# Editing a nanobody against a PD-(D/E)XK nuclease family protein

The target is a PD-(D/E)XK nuclease family protein from Cyanophyceae.

Target sequence: MQHAKPYWDSIEPVLQDIHEVRLVEGSVFHYDLSYAGRVDCVASYKGIPCVCDWKTADKPKGSVERLRDSPLQLAAYMGAVNQFYQEYGIHLRHALLVVAVPEMPAEVFWFEPDNMMIYWQQWERRVGEFWQRRGTMTPSSI

Starting nanobody, numbered sequentially rather than by an antibody scheme: QVQLQESGGGLVQPGGSLRLSCAASGTPLSSFTNGWYRQAPGKERELVASISSLGRTKYAESVEGRFTISRDNVKNTLYLQMNSLKPEDTAMYYCRDYFSGSWGQGTQVTVSS

This is the structural model for those sequences.
Amino acid sequence: MQHAKPYWDSIEPVLQDIHEVRLVEGSVFHYDLSYAGRVDCVASYKGIPCVCDWKTADKPKGSVERLRDSPLQLAAYMGAVNQFYQEYGIHLRHALLVVAVPEMPAEVFWFEPDNMMIYWQQWERRVGEFWQRRGTMTPSSI
Amino acid sequence: QVQLQESGGGLVQPGGSLRLSCAASGTPLSSFTNGWYRQAPGKERELVASISSLGRTKYAESVEGRFTISRDNVKNTLYLQMNSLKPEDTAMYYCRDYFSGSWGQGTQVTVSS
Repeated sequence: MQHAKPYWDSIEPVLQDIHEVRLVEGSVFHYDLSYAGRVDCVASYKGIPCVCDWKTADKPKGSVERLRDSPLQLAAYMGAVNQFYQEYGIHLRHALLVVAVPEMPAEVFWFEPDNMMIYWQQWERRVGEFWQRRGTMTPSSI
Repeated sequence: QVQLQESGGGLVQPGGSLRLSCAASGTPLSSFTNGWYRQAPGKERELVASISSLGRTKYAESVEGRFTISRDNVKNTLYLQMNSLKPEDTAMYYCRDYFSGSWGQGTQVTVSS
């Protein structure tokens, strides 16, 4: 906590490109797929509306592959925001992941609509498999 | 922008059949889970049927065996075949794309003699 300054210094320049903040640490729910979460931020990055997520790391990730499930998480958040806040005219297609790295500029991962579509398909599959085992546990095998 | 347009509703006698269509633009329906919902007067909107990106279907208990959801990927259109219709199926029917969260405008189905 007291050592947060190097992380703030890392991310601060990216924050200058973030505007039109619509949601901060907001609870969201996807009613159709029955999942919930708390999204860090919904705002515009360089004029484009997106979900934003912040992470810290001791060293740069270097590639999307090293983000593990973070892209799936971003897709989950984006889908939930789109469903939960649709009546407010929010329809996100992009996501931003910012990784604060001490004594370095933050790593910025920007996800285009095609990326988000692919990750959403993976997320839907994972959620569907989860609920198939639990929510549709009609116990034919029990 | 995502646009969903339902059609195919109407007045039908009990025991009859209807096929609802939902034409989509701005979203490839085959890439996402889509669903049909209905809302009867004075009731909450409820899921009728859904179809996943892999083609797996789910049905509300009240319609299982009578309704069939399907999707035409070439026409980018979602369908609901409704057979053996009952008066309690009377409702406004909507399609929804789960990724965008978008709804269509709805199409009225009325089952009465």

All structures and outcomes here are computed predictions, not measurements.

## CDR3 and binder position 28

The first variant combines Y98K and F99I. Binder Y98 lies against target H30, D32 and L33 and makes a backbone hydrogen bond to H30, while binder F99 rests on target M78, M116 and W120. The pair is predicted to impair binding severely. No reliable pose emerges, and the starting design remains the incumbent, the best so far.

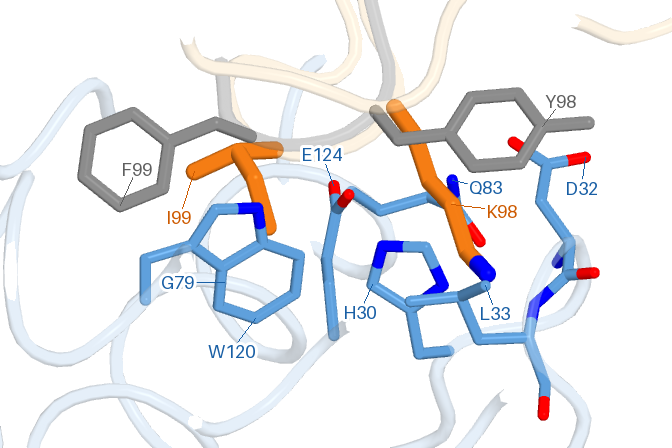
Y98K and F99I overlaid on the earlier pose near target H30, D32, L33 and W120, with old side chains gray, new ones orange and target residues blue. Each close-up shows one of several predicted models, with close polar atoms joined by dashes; the text goes by what most predictions agree on, which may be fewer bonds.

The next variant makes F99I alone, at the same hydrophobic patch. Against the incumbent, it loses heavily on predicted binding. The pose is again uncertain, suggesting that branched isoleucine cannot substitute for a flat ring among the target's methionines and tryptophan.

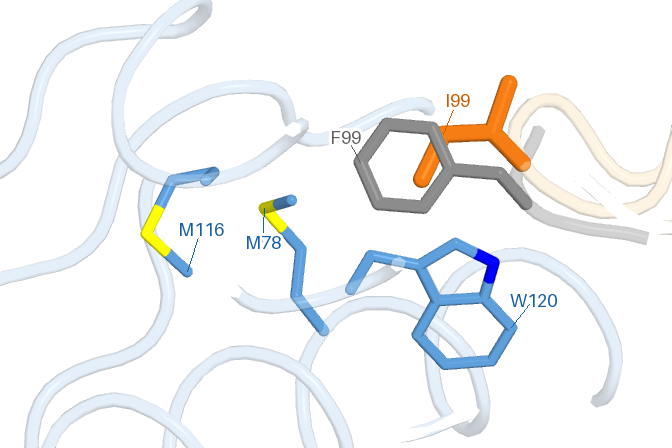
F99I overlaid on the earlier pose, with target M78, M116 and W120.

Y98W with F99A enlarges one of these contacting rings and removes the other. In prediction, this mutant looks like a long step backward, with no dependable pose. Alanine plausibly leaves the hydrophobic patch unfilled, so tryptophan cannot be judged separately.

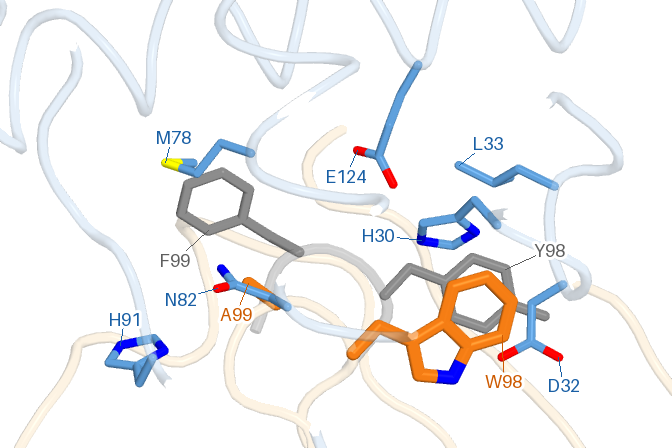
Y98W and F99A with target H30, D32, L33 and M78.

P28M replaces a CDR1 proline touching target M117, while Y98H changes the ring beside target H30, D32 and L33. Together they sharply decrease the binder's predicted affinity. The complex is too uncertain to read, and either edit could be responsible.

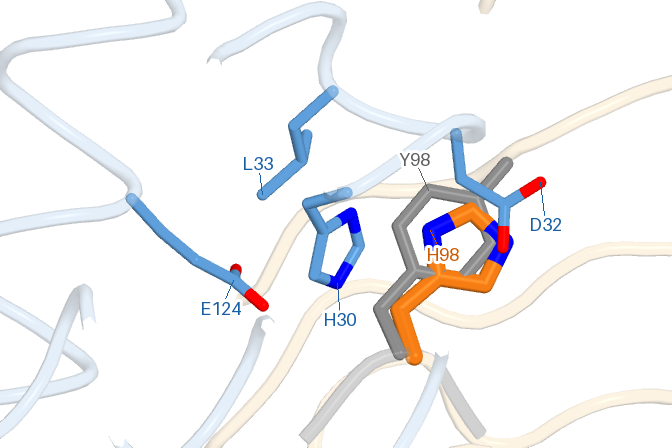
Y98H overlaid on the earlier pose, with target H30, D32 and L33.

P28D alone puts a charge where the proline meets target M117. It is expected to impair binding and is not kept. There is no trustworthy pose, but losing a nonpolar contact that this design uses could explain the result.

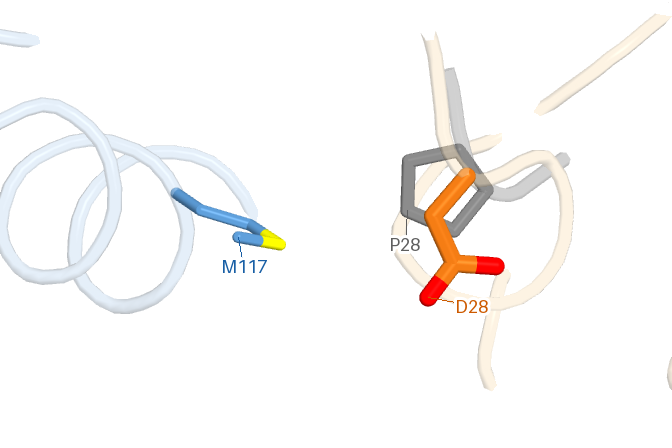
P28D with target M117.

## CDR1 and CDR2 along the target helix

S31Y and F32I edit neighboring CDR1 residues. Binder S31 makes a backbone hydrogen bond to target Q121, and binder F32 leans on target M117 and W120. Against the incumbent, the pair wins on modelled binding, and both edits carry forward. Each new side chain contacts target M117, and binder F99 additionally reaches target G79 and M117. Better nonpolar packing along the helix may account for the gain, though neither edit is tested alone.

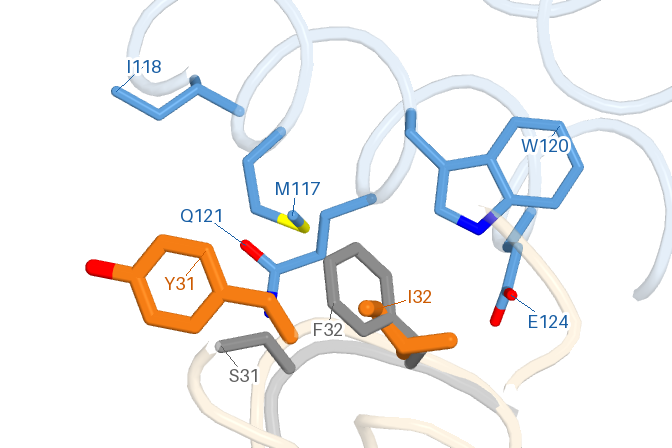
S31Y and F32I with target M117, I118, W120 and Q121.

L54V shortens a CDR2 leucine that lies against target R125. The mutant looks like a wash in predicted binding, so the incumbent stays. Valine only grazes the arginine, implying that the leucine's packing contributes little.

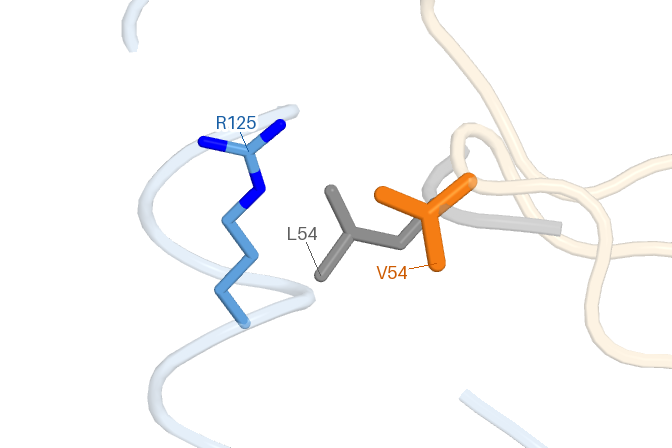
L54V with target R125.

The next variant pairs T33D with F99L. Binder T33 hydrogen-bonds to target E124 through backbone and side chain. Binder F99 now contacts target M78, G79, M116, M117 and W120, with a backbone hydrogen bond to N82. The change greatly decreases predicted affinity and leaves no credible pose. Aspartate may repel target E124, and leucine may fill the ring's site poorly.

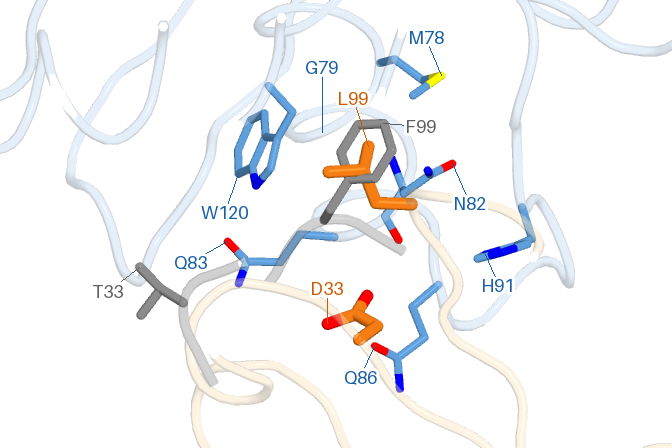
T33D and F99L with target M78, G79, N82 and W120.

T33R offers target E124 a positive charge in place of the threonine's hydroxyl. It is predicted to impair binding badly, and the model finds no convincing pose. With neither charged replacement faring well, the position seems to need a short hydrogen-bonding side chain.

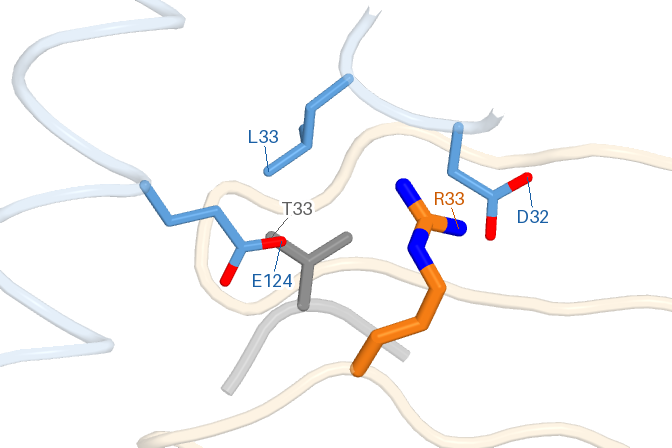
T33R with target D32, L33 and E124.

R56N replaces a CDR2 arginine hydrogen-bonded to target Q132. Against the incumbent, it roughly ties on computed binding and is set aside. Asparagine makes no lasting contact, so that hydrogen bond appears dispensable.

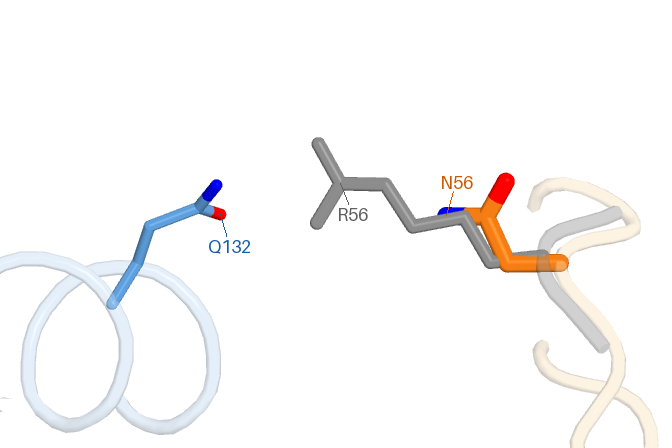
R56N with target Q132.

## Across the three binding loops

L54E and F99D place acids where the binder meets target R125 and the hydrophobic patch, respectively. The mutant looks far weaker in prediction and lacks a reliable pose. Burying aspartate among methionines is the likelier cause, since F99I alone is already costly.

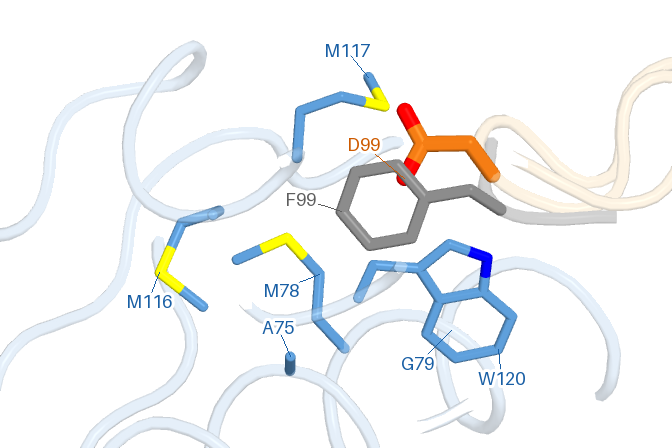
F99D overlaid on the earlier pose, with target M78, G79, M116, M117 and W120.

P28D returns, now with N34V in CDR1. In the incumbent, neither binder P28 nor N34 touches the target consistently. The change increases predicted affinity, and this variant becomes the incumbent. Binder D28 only brushes target M117, V34 makes no stable contact, and binder S30 gains a backbone hydrogen bond to target Q121. A subtle reshaping of CDR1 is possible, but the contacts do not reveal which edit helps. Unlike before, the proline has no steady contact to lose.

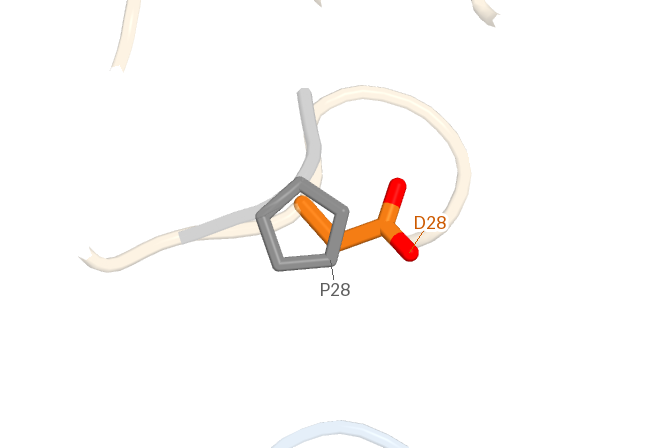
P28D, with no target residue near enough to be drawn.

L54D puts a short acid in place of the leucine resting on target R125. It is predicted to improve binding and is carried forward. Aspartate scarcely touches the arginine, and no salt bridge appears. Because valine also loosens this contact but gains nothing, longer-range charge attraction is a reasonable explanation.

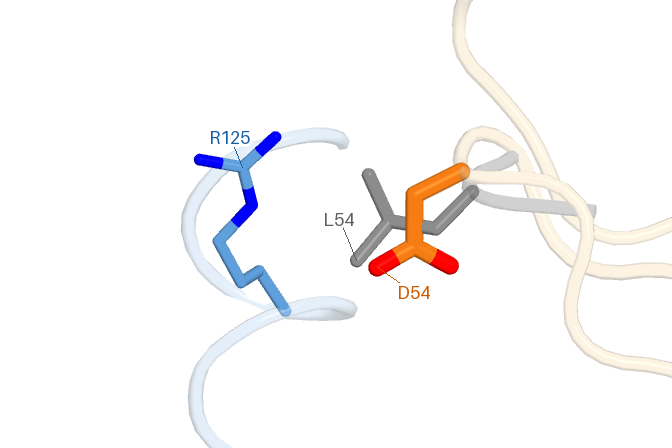
L54D with target R125.

The next variant combines I32L and Y98K. Binder I32 contacts target M117 and W120, while binder Y98 still covers target H30, D32 and L33. Against the incumbent, the pair is expected to lose by a wide margin. Leucine keeps only target W120. Lysine retains the backbone bond to target H30 but packs against D32 alone. New contacts form elsewhere, including binder S53 with target Q121, while binder S30 and G101 lose their bonds to target Q121 and Q86. Poorer packing at either site could be responsible.

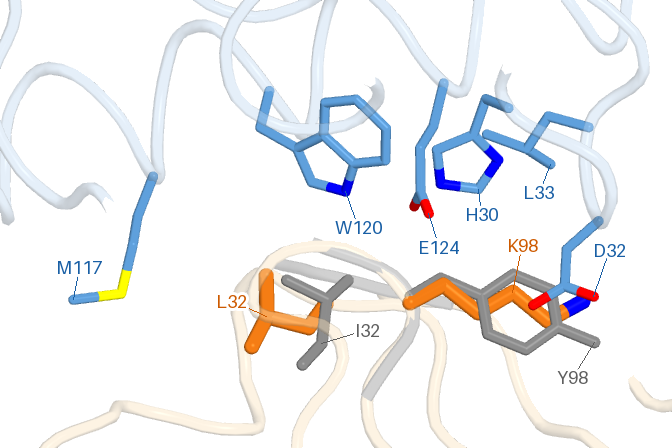
I32L and Y98K with target H30, D32, L33, M117 and W120.

Y98R alone replaces the ring over target H30, D32 and L33. The mutant looks like a major step backward in predicted binding. Arginine forms a salt bridge with target D32 and bonds to H30 and Q83, but no longer packs against H30 or L33. Binder R96 loses target Q83 and Q86, and binder F99 loses its bond to target N82. The new charge pair apparently cannot repay the lost ring and disturbed neighbors.

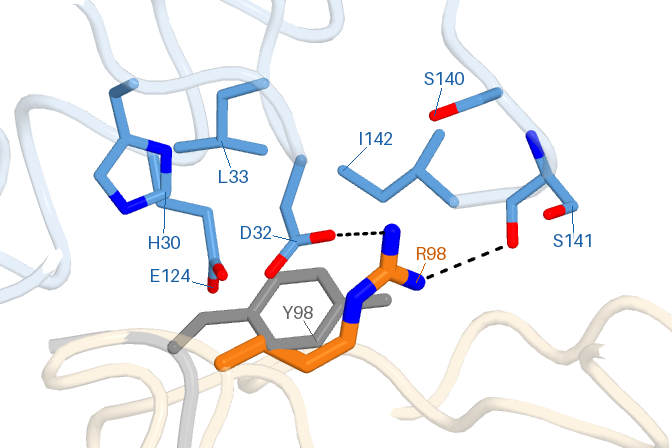
Y98R with target H30, D32 and L33.

## What the target asks of a binder

The best design carries P28D, S31Y, F32I, N34V and L54D. It is predicted to bind far better than the start, with a confidently modelled interface.

Final sequence: QVQLQESGGGLVQPGGSLRLSCAASGTDLSYITVGWYRQAPGKERELVASISSDGRTKYAESVEGRFTISRDNVKNTLYLQMNSLKPEDTAMYYCRDYFSGSWGQGTQVTVSS

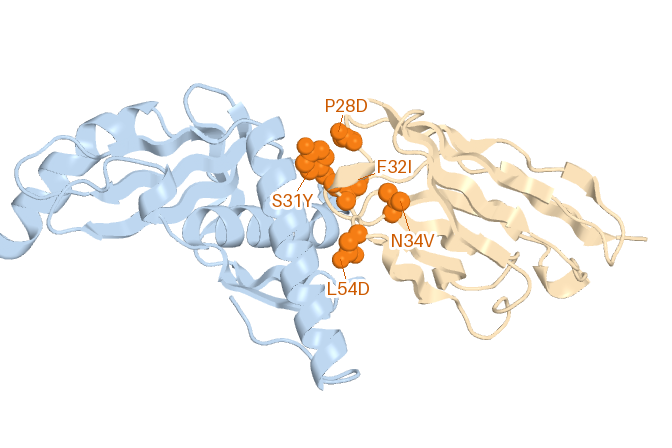
The final complex, with the target pale blue, the binder pale orange and side chains that differ from the start as orange spheres.

The predictions favor two CDR3 aromatics: binder F99 in the patch around target M78, M116 and W120, and binder Y98 across target H30, D32 and L33. Binder Y37 and R96, never edited, supply polar partners for target D32.

Along the helix, they favor the Y31 and I32 pair over target M117, and the small hydroxyl of binder T33 at target E124. Aspartate suits binder position 54, near target R125, while position 56 appears tolerant. Binder D28 and V34 are supported only together, in the edited CDR1.

The models argue against removing either CDR3 ring or placing a charge at binder position 33, 98 or 99, even when an opposite charge lies nearby on the target.